The starting design is an antibody Fv set against a nuclear transport factor 2 family protein from Mucilaginibacter, or possibly one domain of it.

Target: MPLKIYSIDRIEIEKAVLSWIELLANGRYDEAYQLTLHDPYYQWSPSNIKDIINGYGLPDEQLEEKYKVTSPESAIINGNIDPNKDIDFFDYTIRKIDERHDMTIIGYVIYDLPINGEWSDLSATFKILQTDNFLMLELNEIHML

Starting design: VH: EVQLVESGGGLVQPGKSLKLSCEASGFTVEIYQMHWVRQAPGRGLESVAYINFGGDTIKYADAVKGRFTVSRDNAKNLLFLQMNILKSEDTAMYYCARISDGKFYWGQGTMVTVSS VL: DIQMTQSPSSLPASLGDRVTINCQASQDIEDDLNWYQQKPGKAPKLLIYYADKLADGVPSRFSGSGSGRDSSFTISSLESEDIGSYYCQQLESTPYTFGPGTKLEIK

The Fv sits mainly on the target's N-terminal loop. The light chain meets target Met1 to Lys4, while the heavy chain follows Tyr6 to Asp9 and reaches helical Glu12 and the segment from Gln130 to Leu135. Residues are numbered sequentially along each chain, not by an antibody scheme. Every structure and binding effect described here is computed rather than measured.

Heavy Tyr32, in CDR-H1, rests against target Ser7, Asp9 and Glu12 and hydrogen-bonds to both acids. Light Leu91, in CDR-L3, grazes target Lys4 and Tyr6. Are heavy Y32G and light L91W together expected to weaken or strengthen binding?

Prediction: They weaken it greatly, and the variant cannot be placed reliably. Glycine gives up the ring and hydroxyl, and tryptophan may crowd its neighbors, but the two effects cannot be separated.

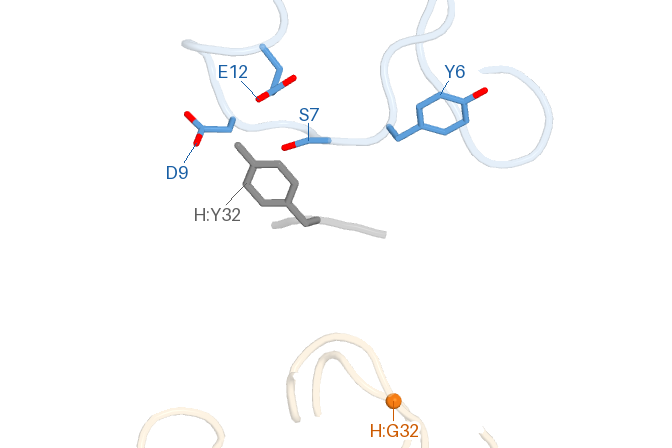
Heavy Y32G overlaid on the earlier pose near target Tyr6, Ser7, Asp9 and Glu12, with the old side chain gray, the new orange and the target blue. In every panel, a dashed line is a polar contact in that particular model; the discussion ignores those that don't recur across predictions.

Heavy Asp56, in CDR-H2, has only marginal contact with target Arg95. Is the heavy D56F variant likely to gain or lose affinity?

Prediction: It is likely to lose a great deal, and its pose is uncertain. An attraction between acid and arginine may matter, though so faint a contact does not explain the size of the loss.

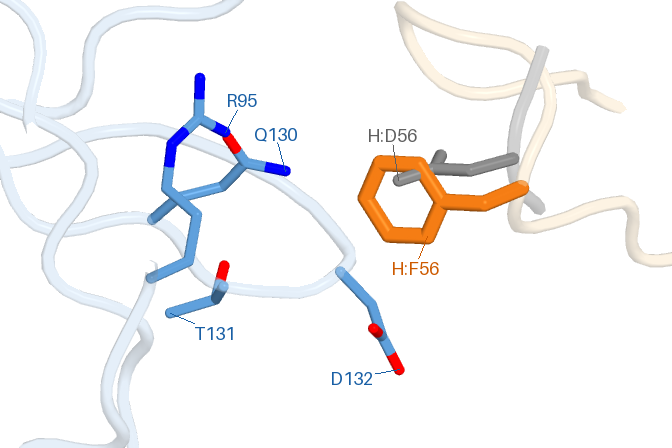
Heavy D56F with target Arg95, Gln130, Thr131 and Asp132.

Heavy D56S changes that same aspartate, and light Y50I changes a CDR-L2 tyrosine lying against target Leu3. Does this variant weaken or strengthen the modelled association?

Prediction: It weakens it, leaving no dependable pose. Serine also lacks the negative charge, and isoleucine offers Leu3 no flat ring. Either could be responsible.

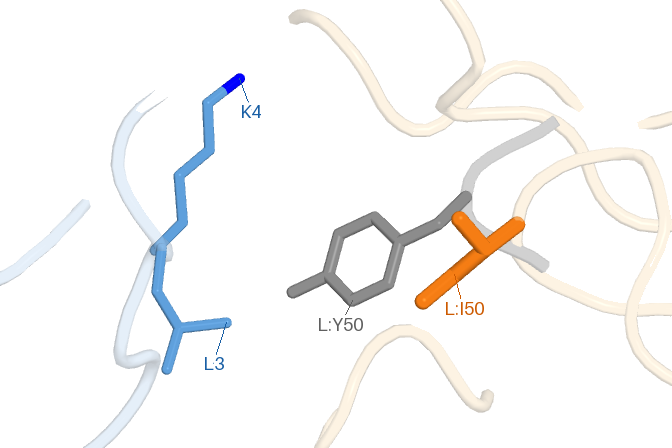
Light Y50I with target Leu3 and Lys4.

Heavy Ile99, in CDR-H3, nestles against target Tyr6. Should heavy I99K make the Fv bind better?

Prediction: No, it binds far worse, with no trustworthy placement. The tyrosine ring probably needs a nonpolar partner here, and a charged lysine would be costly to bury.

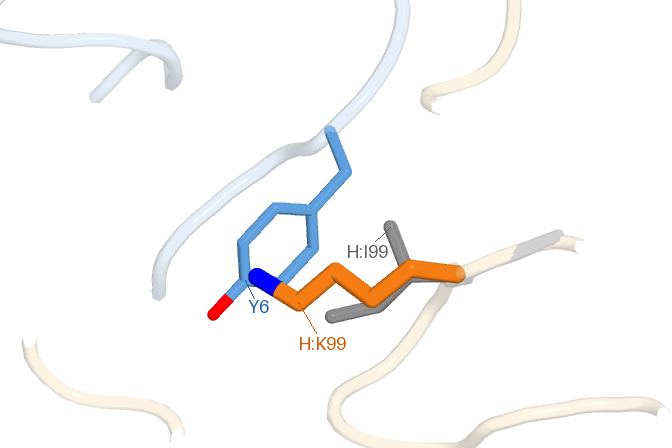
Heavy I99K overlaid on the earlier pose beside target Tyr6.

Heavy Y32M replaces the tyrosine bonded to target Asp9 and Glu12, and heavy G102P replaces a CDR-H3 glycine that brushes target Tyr6. Does the pair weaken or strengthen predicted binding?

Prediction: It weakens it sharply, and the pose is unresolved. Methionine cannot reproduce the hydroxyl's bonds, while proline may distort the loop.

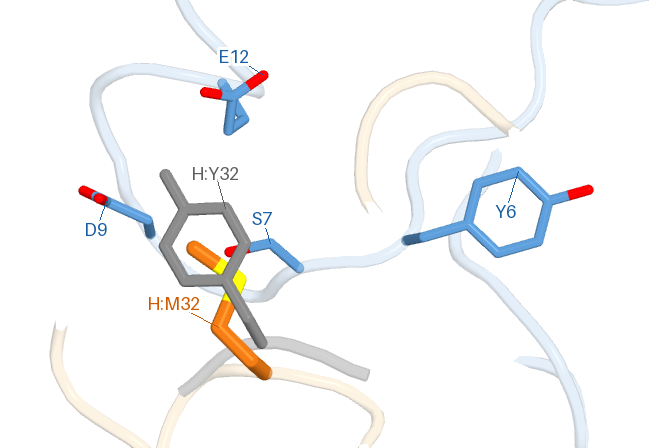
Heavy Y32M with target Tyr6, Ser7, Asp9 and Glu12.

Heavy Y32F removes only that tyrosine's hydroxyl. Light E92Y replaces a CDR-L3 glutamate that holds target Lys4 through a salt bridge and a backbone hydrogen bond. Is affinity likely to rise or fall?

Prediction: It is likely to fall steeply, and no convincing pose emerges. Polar contacts are sacrificed at two sites, so the hydroxyl's own worth stays unknown.

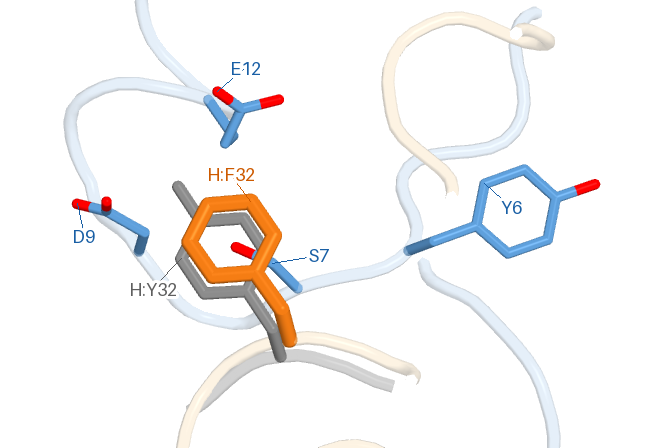
Heavy Y32F with target Tyr6, Ser7, Asp9 and Glu12.

Light Asp32, in CDR-L1, touches target Met1 and forms a salt bridge with Lys4. Does light D32N, combined with light Y50I beside target Leu3, weaken or strengthen the modelled association?

Prediction: It weakens it severely, leaving the placement in doubt. Asparagine keeps the shape but drops the charge, which may compound the loss of the ring at light 50.

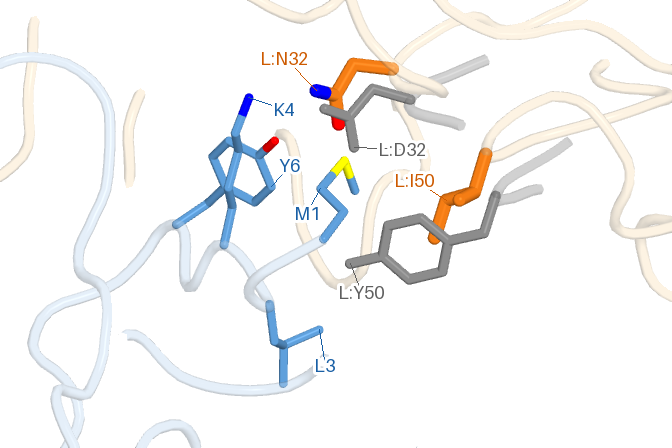
Light D32N and Y50I with target Met1, Leu3, Lys4 and Tyr6.

Heavy Y32R puts a cation in place of the tyrosine beside target Asp9 and Glu12. Light Y96F trims a CDR-L3 tyrosine that skims target Tyr6. Should this variant bind better?

Prediction: No, it binds much worse and has no reliable pose. Arginine complements the acids in charge but may fit poorly, and the missing light-chain hydroxyl could also contribute.

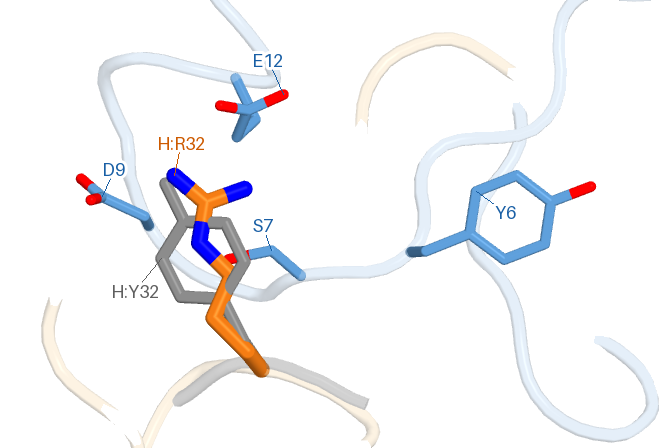
Heavy Y32R overlaid on the earlier pose near target Tyr6, Ser7, Asp9 and Glu12.

Light Y50I and light Y96G remove the rings next to target Leu3 and Tyr6, respectively. Are they expected to weaken or strengthen binding?

Prediction: They weaken it greatly, and the Fv finds no clear position. Glycine may leave a cavity where the two chains meet, but neither replacement is tested alone.

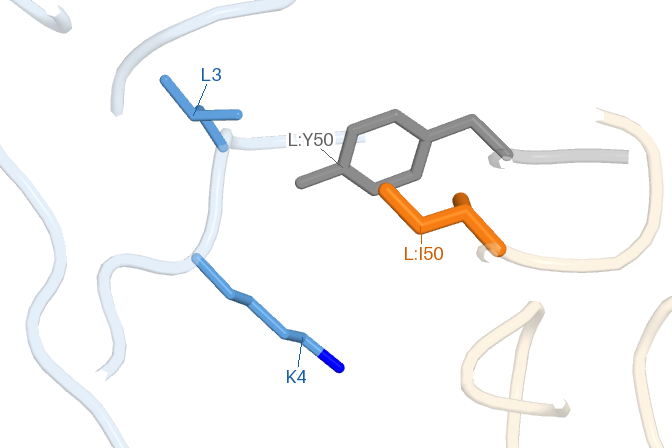
Light Y50I with target Leu3 and Lys4.

Light Asp31, in CDR-L1, leans on target Met1. Is the light D31N variant likely to gain or lose affinity?

Prediction: Likely neither; affinity probably holds. Asparagine makes no consistent target contact, suggesting that this one contributes little. The starting design remains the best design so far.

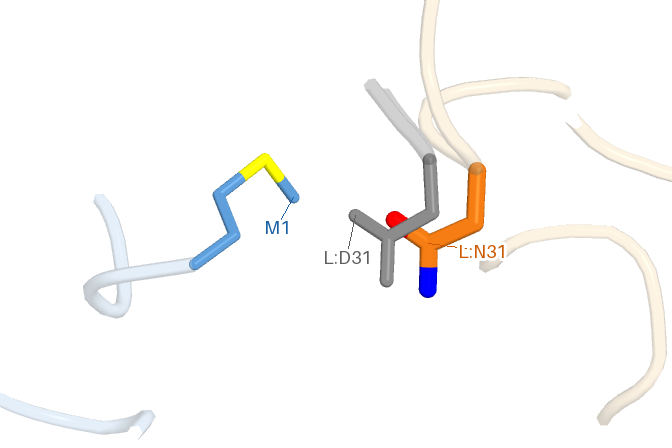
Light D31N with target Met1.

Heavy Asp101, in CDR-H3, only grazes target Leu3, Tyr6 and Glu12, while light Tyr50 lies against Leu3. Does heavy D101W with light Y50R weaken or strengthen the modelled association?

Prediction: It strengthens it, and both replacements enter the best design so far. Heavy Trp101 covers target Leu3 and helical Lys15, Ala16 and Ser19, and hydrogen-bonds to Glu12. Light Arg50 just brushes Met1 and Leu3. Hydrogen bonds from heavy Ile31 to target Ser7 and heavy Tyr32 to Glu12 disappear. The broad indole plausibly outweighs those losses, though its share is not isolated.

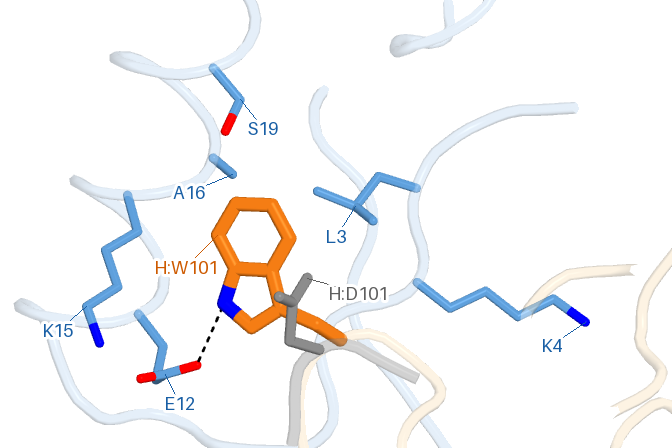
Heavy D101W with target Leu3, Lys4, Glu12, Lys15, Ala16 and Ser19.

In this design, light Asp32 still pairs with target Lys4. Should light D32G make the Fv bind better?

Prediction: No, it binds worse. Glycine keeps no lasting contact with the target, so the salt bridge is probably lost without compensation.

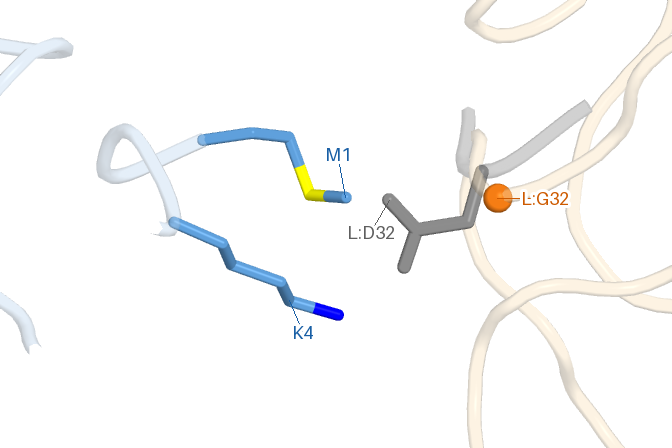
Light D32G with target Met1 and Lys4.

Heavy Asn52, in CDR-H2, touches target Asn133 and hydrogen-bonds to the Asp132 backbone. Heavy Trp101 spans target Leu3 and the helix. Do heavy N52S and W101F weaken or strengthen predicted binding?

Prediction: They weaken it greatly, and the pose becomes unreliable. Serine may fall short of the backbone, while phenylalanine covers less surface and cannot donate a hydrogen bond to Glu12. Either or both may matter.

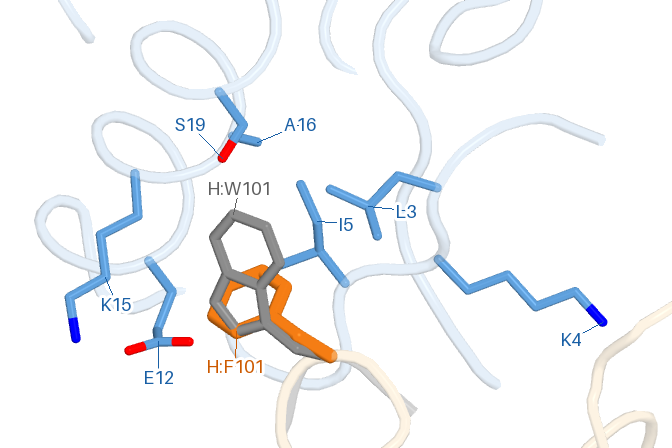
Heavy W101F overlaid on the earlier pose near target Leu3, Lys4, Ile5, Glu12, Lys15, Ala16 and Ser19.

Heavy Ile31, in CDR-H1, sits against target Ile8 and Asp9 and shares a backbone-to-backbone hydrogen bond with Ile8. Is the heavy I31L variant likely to gain or lose affinity?

Prediction: It is likely to gain, and it becomes the best design so far. Leucine keeps these contacts and restores the backbone bond to target Ser7, while heavy Tyr32 regains its bond to Glu12. Moving the branch away from the backbone may let the loop settle while preserving nonpolar contact.

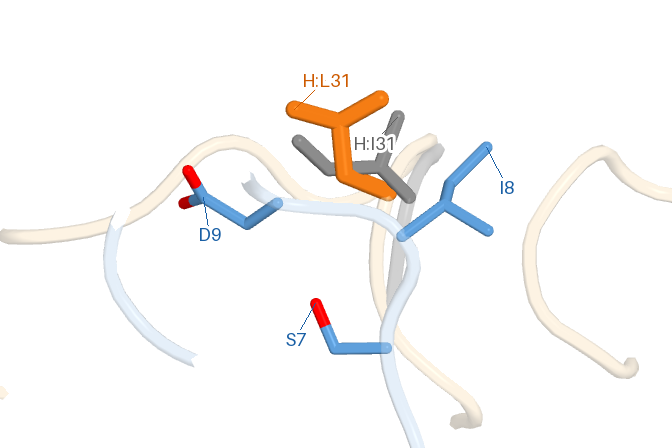
Heavy I31L with target Ser7, Ile8 and Asp9.

Light D32Y exchanges the acid paired with target Lys4 for an aromatic ring. Does this variant weaken or strengthen the modelled association?

Prediction: It weakens it greatly. Tyrosine lies along Lys4 and hydrogen-bonds to the target Pro2 backbone, but in this setting those contacts apparently do not repay the lost salt bridge.

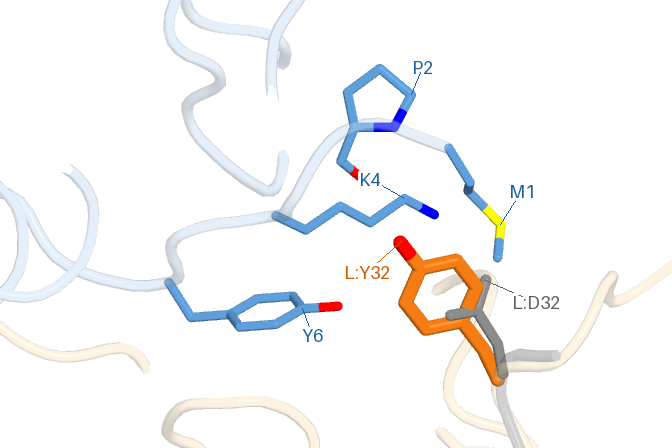
Light D32Y with target Met1, Pro2, Lys4 and Tyr6.

Heavy Gly102 skims target Tyr6, and light Asp32 bridges to Lys4 in the best design so far. Should heavy G102D together with light D32Y improve binding?

Prediction: Yes, binding goes up, and both replacements are carried forward. Heavy Asp102 forms a salt bridge with target Lys15. Light Tyr32 contacts Met1 and Lys4 and bonds to the Pro2 backbone. Target Glu12 trades hydrogen bonds from heavy Tyr32, Ser100 and Trp101 for a salt bridge with heavy Arg98. Heavy Trp101 also reaches target Ile5, and light Arg50 bonds to the Met1 backbone.

Since light D32Y alone is unfavorable, G102D makes the difference, probably through its new ion pair and the surrounding rearrangement. Whether it would do as well without the tyrosine is untested.

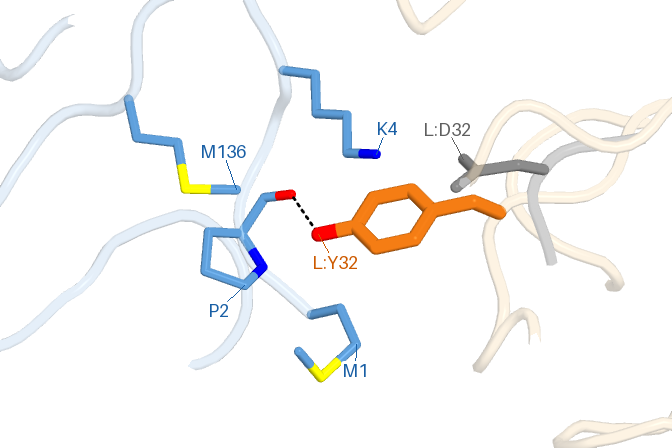
Light D32Y with target Met1, Pro2, Lys4 and Met136.

Heavy Leu31 rests against target Ile8 and Asp9, with backbone bonds to Ser7 and Ile8. Is heavy L31E expected to weaken or strengthen binding?

Prediction: It weakens it. The backbone bonds and Ile8 contact survive, and heavy Ser100 recovers its bond to target Glu12. However, glutamate brings a negative charge close to Asp9, and repulsion probably outweighs that gain.

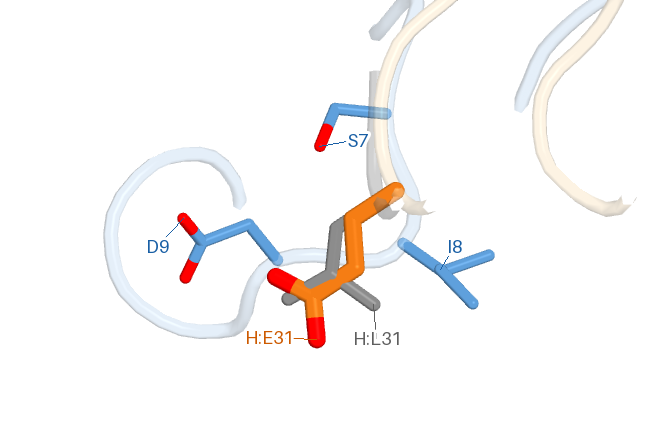
Heavy L31E with target Ser7, Ile8 and Asp9.

The best design overall carries heavy I31L, D101W and G102D with light D32Y and Y50R. Its interface is modelled with confidence, and it is predicted to bind far better than the starting design.

Final design: VH: EVQLVESGGGLVQPGKSLKLSCEASGFTVELYQMHWVRQAPGRGLESVAYINFGGDTIKYADAVKGRFTVSRDNAKNLLFLQMNILKSEDTAMYYCARISWDKFYWGQGTMVTVSS VL: DIQMTQSPSSLPASLGDRVTINCQASQDIEDYLNWYQQKPGKAPKLLIYRADKLADGVPSRFSGSGSGRDSSFTISSLESEDIGSYYCQQLESTPYTFGPGTKLEIK

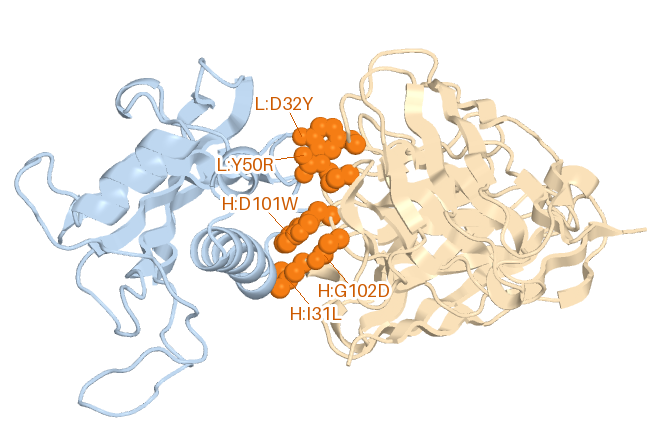
The final complex, with the target pale blue, the binder pale orange and the side chains that differ from the start as orange spheres.

The predictions favor a binder that grips the target's N-terminal loop and extends onto the adjoining helix. Heavy Leu31 and Gln33 pair with the loop's backbone, and nonpolar heavy Ile99 meets target Tyr6. Heavy Phe53, never varied, spans Tyr6 to Ile8 and the segment from Gln130 to Leu135. Heavy 31 does best with leucine, and heavy 101 appears to suit a large aromatic between target Leu3 and the helix. Tyrosine is the safest choice at heavy 32, although it was only replaced alongside other changes.

The favored charges are complementary: heavy Asp102 for target Lys15, heavy Arg98 for Glu12, and light Glu92 for Lys4. Light 32 is best left as aspartate unless tyrosine comes with heavy Asp102, while light 31 tolerates asparagine. The predictions argue against lysine at heavy 99, an acid at heavy 31 beside target Asp9, phenylalanine at heavy 56, and giving up a salt bridge to Lys4 without a compensating gain.